# Fitting a minibinder to an ArsR-type protein

How does a small protein cover a surface that mixes oily side chains with charged groups and exposed backbone? Burying hydrocarbon is generally favorable, but a polar group that loses its water needs a new partner. This site on a bacterial HTH arsR-type domain-containing protein poses both problems.

The target sequence is: MSILPDTVSPDLAHPQEQELQLTQVLFALSDPGRLDIVRQLRDGPVEMANCNLMDPEVAKSTKSHLFKVLREAGVIRNIPKGRGRLLSLRRDSLDRRFPGLLEAVLNAN

The starting 64-residue minibinder is: NPSNKTIEERISDFKEDMRKIEAEGPDGPLGFTPETIRRFKKLFKAFIKSQKKQLGLPDEDFEL

Modelled complex:
């Protein structure tokens, strides 16, 4: 049994809303694999273990990199849930900073 | 404040960013492929179209 430090800090870094840059967000969304991930989050949070790419050739380390790019661009949240991770869209921040962007991305074919 | 940018400001800023990216070419630090650039521009146009719809503005085409 171990005792954690008494200070609480974010598990993973997430950019502040005012730090979001349109160019970085668009680059994060321009990859088919990352766009697939974003579309799986359309209806609410999904545990990372349940967020699977449609391409069976994608390695686990590649999948982890896709989530990292989306988080660092400010597109998704990646936070602890039990022994795993919970992914969600940063919908409020994206809609405030870039009105219409998520609608365009989620409704495009 | 970036969240208050007008559509015209967003287009102007995007053009400048694209000019810098394209000037670096495929050997630049970002190494963009033509396919990634096409997807990037397509997403930006979809964003502007969606933002115009939310604002009740006409969906007029524009050049990048």
């Amino acid at each position: 049994m171990s005792i954690l430090p008494d200070t609480v800090s974010p598990d993973l870094a997430h950019p502040q809303e005012q730090e979001l840059q349109l160019t970085q967000v668009l680059f994060a969304l321009s990859d088919p694999g990352r766009l697939d991930i974003v579309r799986q989050l359309r209806d609410g949070p999904v545990e990372m273990a349940n967020c699977n790419l449609m391409d069976p050739e994608v390695a686990k380390s590649t999948k982890s990199h896709l989530f990292k790019v989306l988080r660092e661009a400010g597109v998704i949240r990646n936070i602890p849930k039990g022994r795993g991770r919970l992914l969600s869209l940063r919908r409020d921040s994206l809609d405030r900073r870039f009105p219409g962007l998520l609608e365009a991305v989620l409704n495009a074919n | 404040n970036p969240s208050n940018k007008t559509i015209e400001e967003r287009i102007s800023d995007f053009k400048e960013d694209m000019r810098k990216i394209e000037a670096e070419g495929p050997d630049g630090p970002l190494g963009f492929t033509p396919e990634t650039i096409r997807r990037f521009k397509k997403l930006f146009k979809a964003f502007i179209k969606s933002q115009k719809k939310q604002l009740g503005l006409p969906d007029e085409d524009f050049e990048l």

Every structure and binding outcome here comes from computation, not experiment. Each step makes one or more mutations in the baseline, the best binder so far, and these carry forward only if the variant ranks better. Residues belong to the binder unless marked as the target's.

At the start, the binder's second helix supplies most contacts, running from target Pro32 past Leu26 to Glu103, with support from the first helix and the loops.

## The binder's loops and the edges of the site

What do F32W, R39Q and A46I do together? Loop residue Phe32 rests on target Phe27, while in the second helix Arg39 lies against target Ser30 and Pro32, and Ala46 grazes target Ala104. Predicted affinity stays about level. Trp32 keeps target Phe27, Gln39 keeps only target Ser30, and Ile46 settles onto target Ala104. Ser50 loses its hold on target Gly100, so gains and losses may cancel.

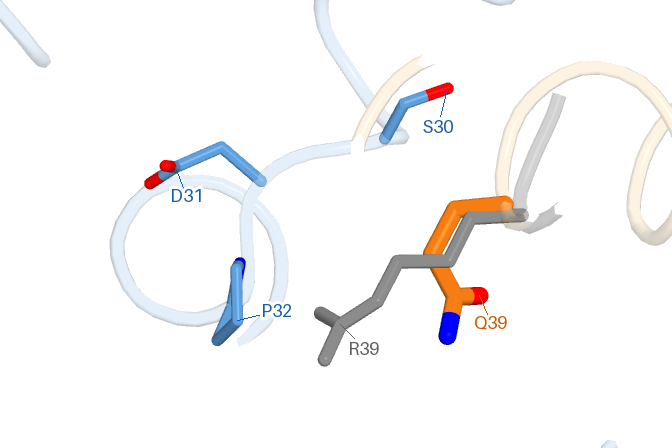
R39Q is shown beside target Ser30, Asp31 and Pro32, with the old side chain gray, the new one orange and target residues blue. Each close-up shows one of several predicted models, with close polar atoms joined by dashes; the text counts only contacts that most of the models share.

How does the binder respond to S3A and R10A? Ser3, in the N-terminal loop, touches target Arg97, and Arg10, in the first helix, hydrogen-bonds to that residue's backbone. The variant ranks worse. Neither alanine keeps a steady contact, and Pro2 and Ser50 lose contacts too. Shorter side chains probably loosen this edge, though the two effects cannot be separated.

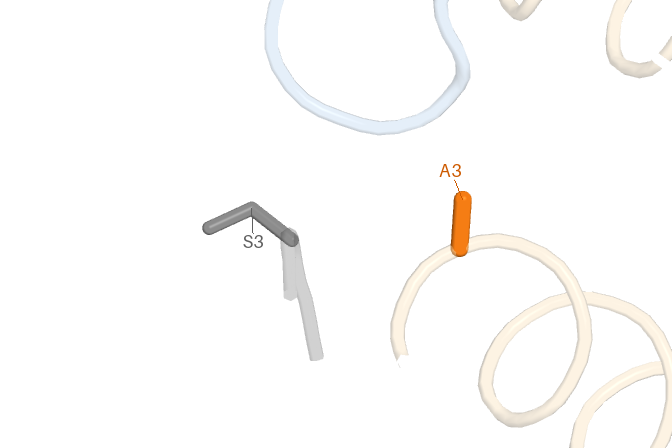
S3A is shown with the old binder laid onto the new pose and no target residue near enough to draw.

What follows from F32V alone? Phe32 sets its ring against target Phe27. The ranking hardly moves. Valine reaches the same residue, which suggests that a modest nonpolar side chain serves as well as an aromatic one.

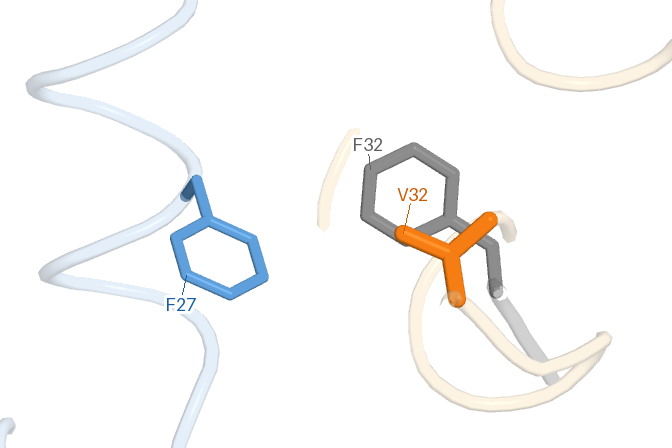
F32V is shown next to target Phe27.

What about S3E with Q54N? Ser3 touches target Arg97, and Gln54, late in the second helix, hydrogen-bonds to target Glu103. Predicted affinity is essentially unchanged. Glu3 forms a salt bridge with target Arg97, while the shorter Asn54 has no steady partner. One polar interaction may replace the other, or both may contribute little.

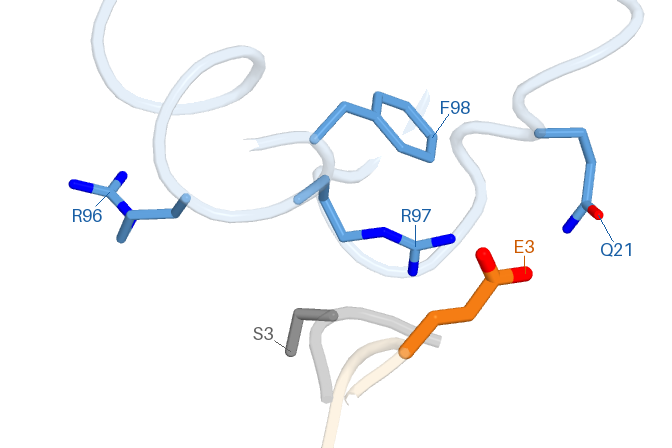
S3E is shown with target Gln21, Arg96, Arg97 and Phe98.

How do F32Q and Q51V fare? Phe32 lies on target Phe27, and Gln51, in the second helix, just brushes target Pro99 and Gly100. Predicted affinity falls steeply. The binder cannot be placed reliably, so its contacts are unknown. A polar amide may be a poor partner for the target's ring, and valine is a weak helix former; either could contribute.

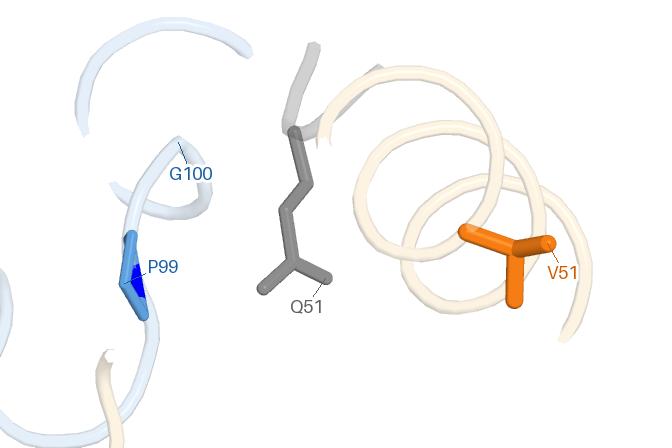
Q51V is shown on the baseline's pose, near target Pro99 and Gly100.

## The binder's second helix

What does F44I do? Phe44, midway along this helix, covers target Leu22 and Leu26. This design ranks worse. Ile44 only skims target Leu26, and although Phe14 picks up target Leu22, Phe47 loses target Phe98 and Ser50 loses target Gly100. Isoleucine is also hydrophobic, so the ring's reach and shape probably matter.

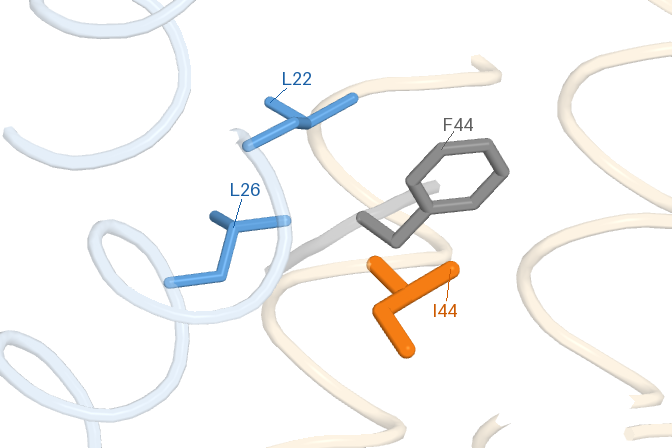
F44I is shown with target Leu22 and Leu26.

And Q51R? Gln51 makes only glancing contact with target Pro99 and Gly100. Predicted affinity rises, and Q51R enters the baseline. Arg51 lies against target Pro99, probably because its long side chain offers more surface to the proline ring. No salt bridge appears.

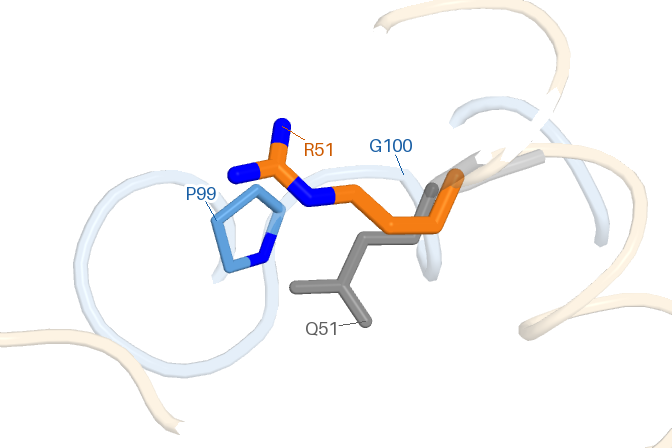
Q51R is shown beside target Pro99 and Gly100.

What comes of combining F44Y, R51K and Q54G? Phe44 covers target Leu22 and Leu26, Arg51 meets target Pro99, and Gln54 hydrogen-bonds to target Glu103. The combination ranks far worse, and no dependable model of the complex emerges. Tyrosine may push a hydroxyl between leucines, lysine may cover the proline less well, and glycine may fray the helix, but no single cause can be assigned.

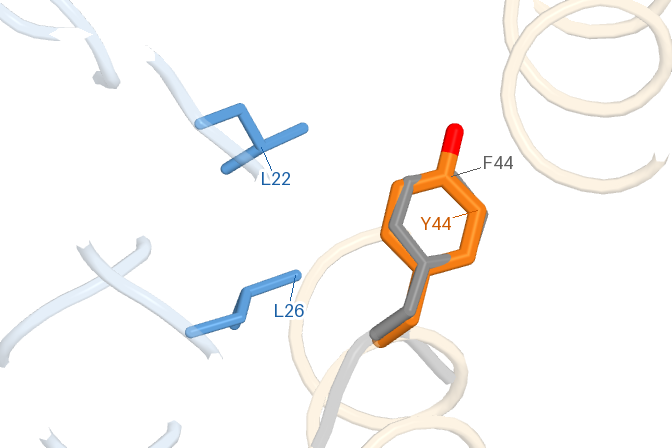
F44Y is shown with target Leu22 and Leu26.

What happens with F40T and L43F? Phe40 spans target Thr23, Leu26 and Phe27, and Leu43 sits on target Leu29 and Ser30. The pair ranks better, so both join the baseline. Thr40 keeps target Leu26 and hydrogen-bonds to target Ser30 through side chain and backbone. Phe43 adds target Val105 and Ala108, and Lys42 bonds to the backbone of target Asn109. Moving the bulk one helical turn may improve the fit, though neither mutation is tested alone.

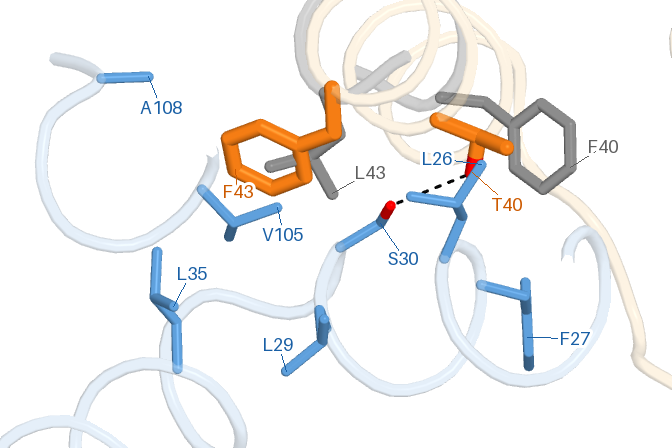
L43F and F40T are shown with target Leu26, Phe27, Leu29, Ser30, Val105 and Ala108.

## The surfaces around target Ser30 and Arg97

How do R10E and R39Q affect the design? Arg10 hydrogen-bonds to the backbone of target Arg97, while Arg39 now touches target Ser30 and bonds to its backbone. Predicted affinity holds roughly steady. Glu10 merely grazes target Leu22, and Gln39 stays on target Ser30. Ser3 leaves target Arg97, and Gln54 replaces Arg51 on target Pro99, adding a backbone hydrogen bond. That may compensate, and it suggests Arg10 is not indispensable.

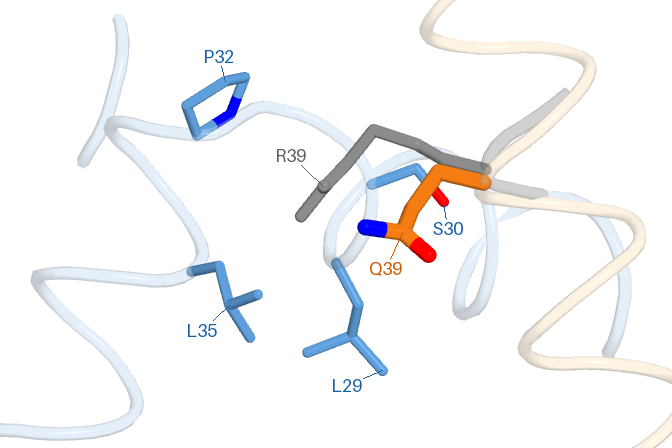
R39Q is shown with target Leu29, Ser30, Pro32 and Leu35.

What is the effect of F43M with S50F? Phe43 contacts target Leu29, Ser30, Val105 and Ala108, whereas Ser50 scarcely reaches target Gly100 and Ala104. The variant ranks alongside the baseline. Met43 meets target Leu26, Leu29 and Val105, and Phe50 covers target Gly100, Glu103 and Ala104. Hydrogen bonds from Arg39 and Thr40 to target Ser30 disappear, perhaps offsetting the added coverage.

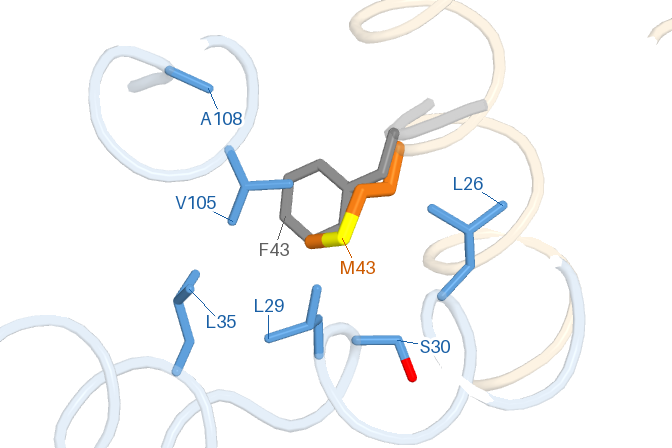
F43M is shown among target Leu26, Leu29, Ser30, Val105 and Ala108.

Where do N4P, F32M and T40I lead? Loop residue Asn4 has no steady partner, Phe32 rests on target Phe27, and Thr40 touches target Leu26 and bonds to target Ser30. Little changes in predicted affinity. Pro4 reaches target Pro99, Met32 keeps target Phe27, and Ile40 lies against target Leu26 and Phe27. Nonpolar contact plausibly stands in for the lost hydrogen bonds.

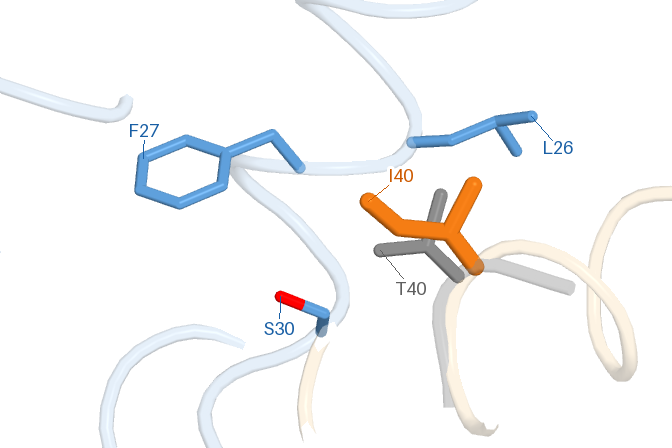
T40I is shown with target Leu26, Phe27 and Ser30.

What about F32M, E35K and F43L? Phe32 touches target Phe27, Glu35 in the second helix has no lasting contact, and Phe43 reaches target Leu29, Ser30, Val105 and Ala108. Predicted affinity rises, and all three carry forward. Met32 keeps target Phe27, Lys35 finds no steady partner, and Leu43 holds only target Leu29 and Ser30. Arg39 regains target Pro32 and Ser50 regains its bond to the backbone of target Gly100, while backbone hydrogen bonds at target Ser30 are lost. The helix may seat differently, or the charge reversal may help, but the contacts do not clearly explain the gain.

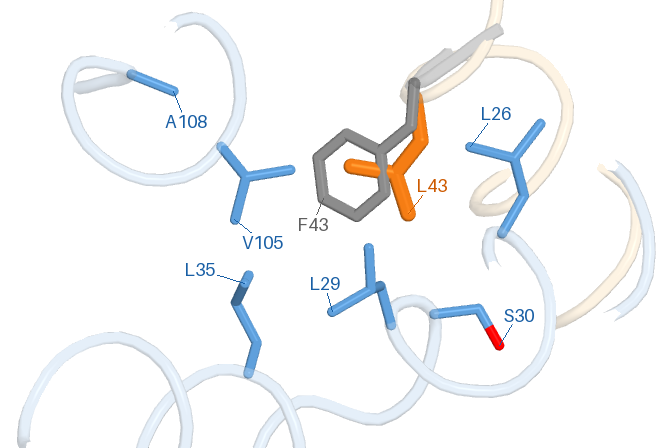
F43L is shown among target Leu26, Leu29, Ser30, Val105 and Ala108.

How does P2D fare? Pro2, in the N-terminal loop, only brushes target Arg97. The ranking is about the same. Asp2 lies against that arginine and forms a salt bridge, but an ion pair near a chain end may earn little once it has paid for shedding water.

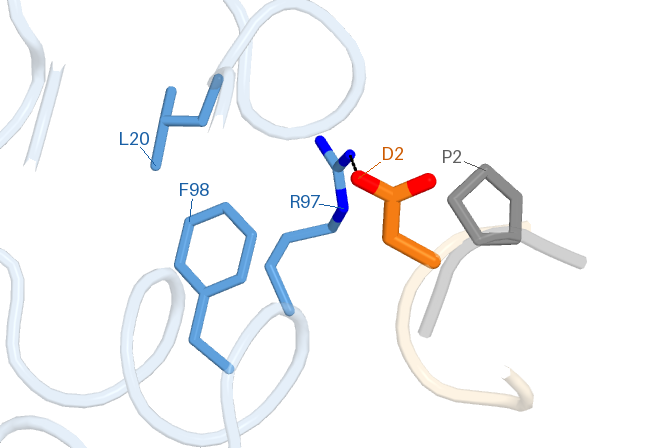
P2D is shown with target Leu20, Arg97 and Phe98.

What follows from R39S? Arg39 stretches over target Ser30 and Pro32. Predicted affinity barely shifts. Ser39 retains only target Ser30, as glutamine does, suggesting that contact with target Pro32 is worth little.

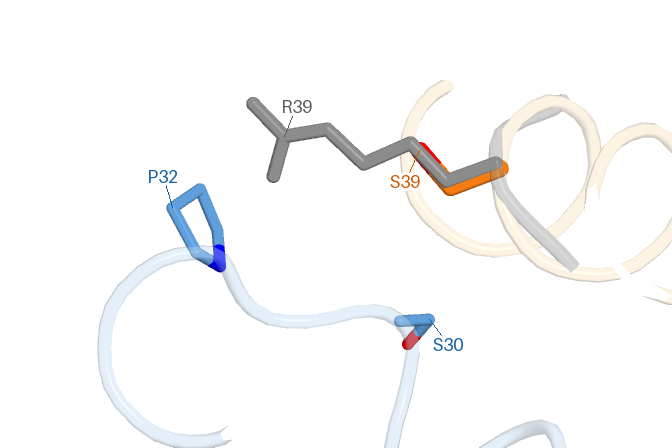
R39S is shown beside target Ser30 and Pro32.

## The region around target Leu22 and Pro99

What does R51Y do? Arg51 lies along target Pro99. The two designs rank about equally. Tyr51 covers the same proline, which fits a role for surface contact more than charge. In the first helix, Asp17 loses its hydrogen bond to target Thr23 as Phe14 and Ile21 come against that residue.

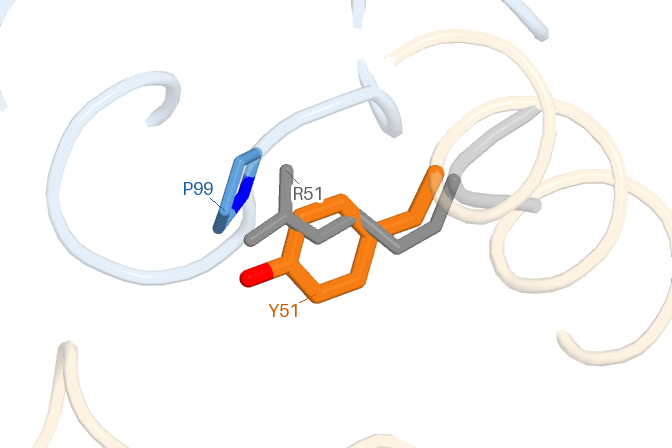
R51Y is shown next to target Pro99.

What happens when P2D is paired with F47D? Pro2 grazes target Arg97, and Phe47, in the second helix, sits among target Leu22, Phe98, Gly100 and Leu101. Predicted affinity falls sharply, leaving no trustworthy binding arrangement. Since P2D alone makes little difference on this baseline, F47D is the likely cause: it removes a large ring and offers a charge to a nonpolar pocket.

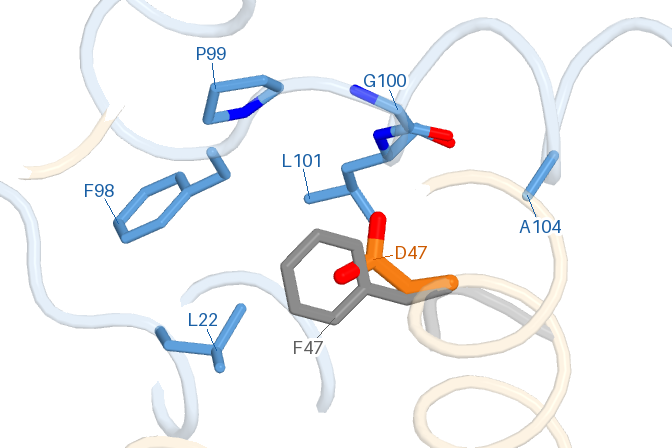
F47D is shown on the baseline's pose, with target Leu22, Phe98, Pro99, Gly100, Leu101 and Ala104.

How do R10Y, E24L and T40V compare with the baseline? Arg10 bonds to the backbone of target Arg97, Glu24 in the first helix has no steady contact, and Thr40 now touches only target Leu26. Predicted affinity remains much the same. Tyr10 preserves the backbone bond, Leu24 stays unengaged, and Val40 keeps target Leu26. Valine resembles threonine in shape, so the hydroxyl at position 40 appears optional.

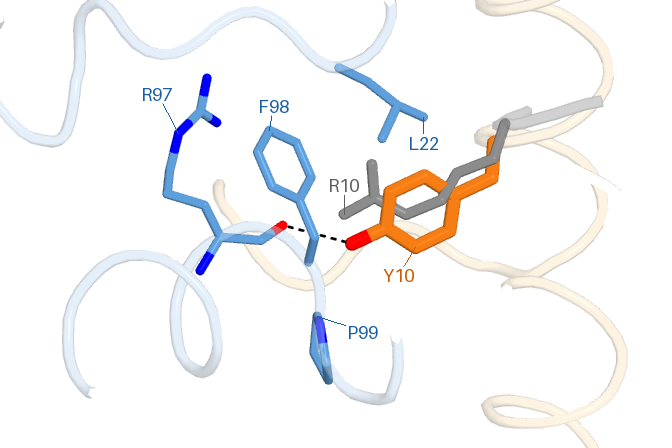
R10Y is shown with target Leu22, Arg97, Phe98 and Pro99.

## The interface as a whole

The best design is the baseline reached with F32M, E35K and F43L, and it ranks far better than the start. Because position 43 returns to leucine, its net mutations are F32M, E35K, F40T and Q51R.

Its sequence is: NPSNKTIEERISDFKEDMRKIEAEGPDGPLGMTPKTIRRTKKLFKAFIKSRKKQLGLPDEDFEL

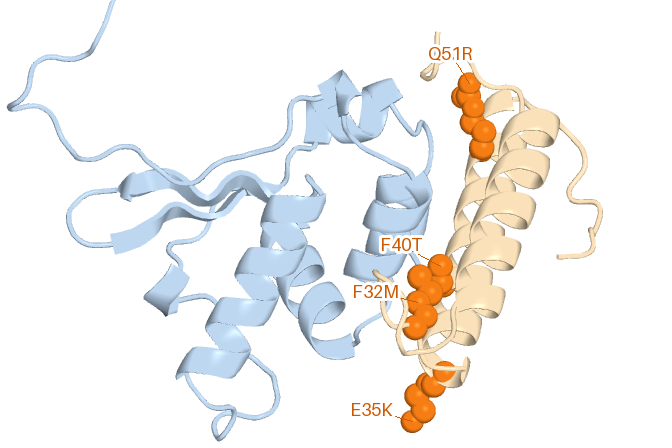
The final complex is shown with the target pale blue, the binder pale orange and side chains that differ from the start as orange spheres.

What does this target want from a binder? The predictions favor a helix that presents Phe44 to target Leu22 and Leu26, and Phe47 to the pocket lined by target Leu22, Phe98 and Leu101. Beside these rings, they favor a long or flat side chain at position 51, arginine or tyrosine, against target Pro99. Position 43 accepts leucine, phenylalanine or methionine, position 40 suits a compact branched residue, and position 32 takes nonpolar side chains of varied size against target Phe27.

At the edges, the predictions tolerate several residues at positions 10 and 39, and added salt bridges to target Arg97 bring no clear gain. They disfavor aspartate at 47, isoleucine at 44, and alanines at both 3 and 10. Glutamine at 32, tyrosine at 44, valine or lysine at 51 and glycine at 54 also deserve caution, although each appears only in a poorly ranked combination.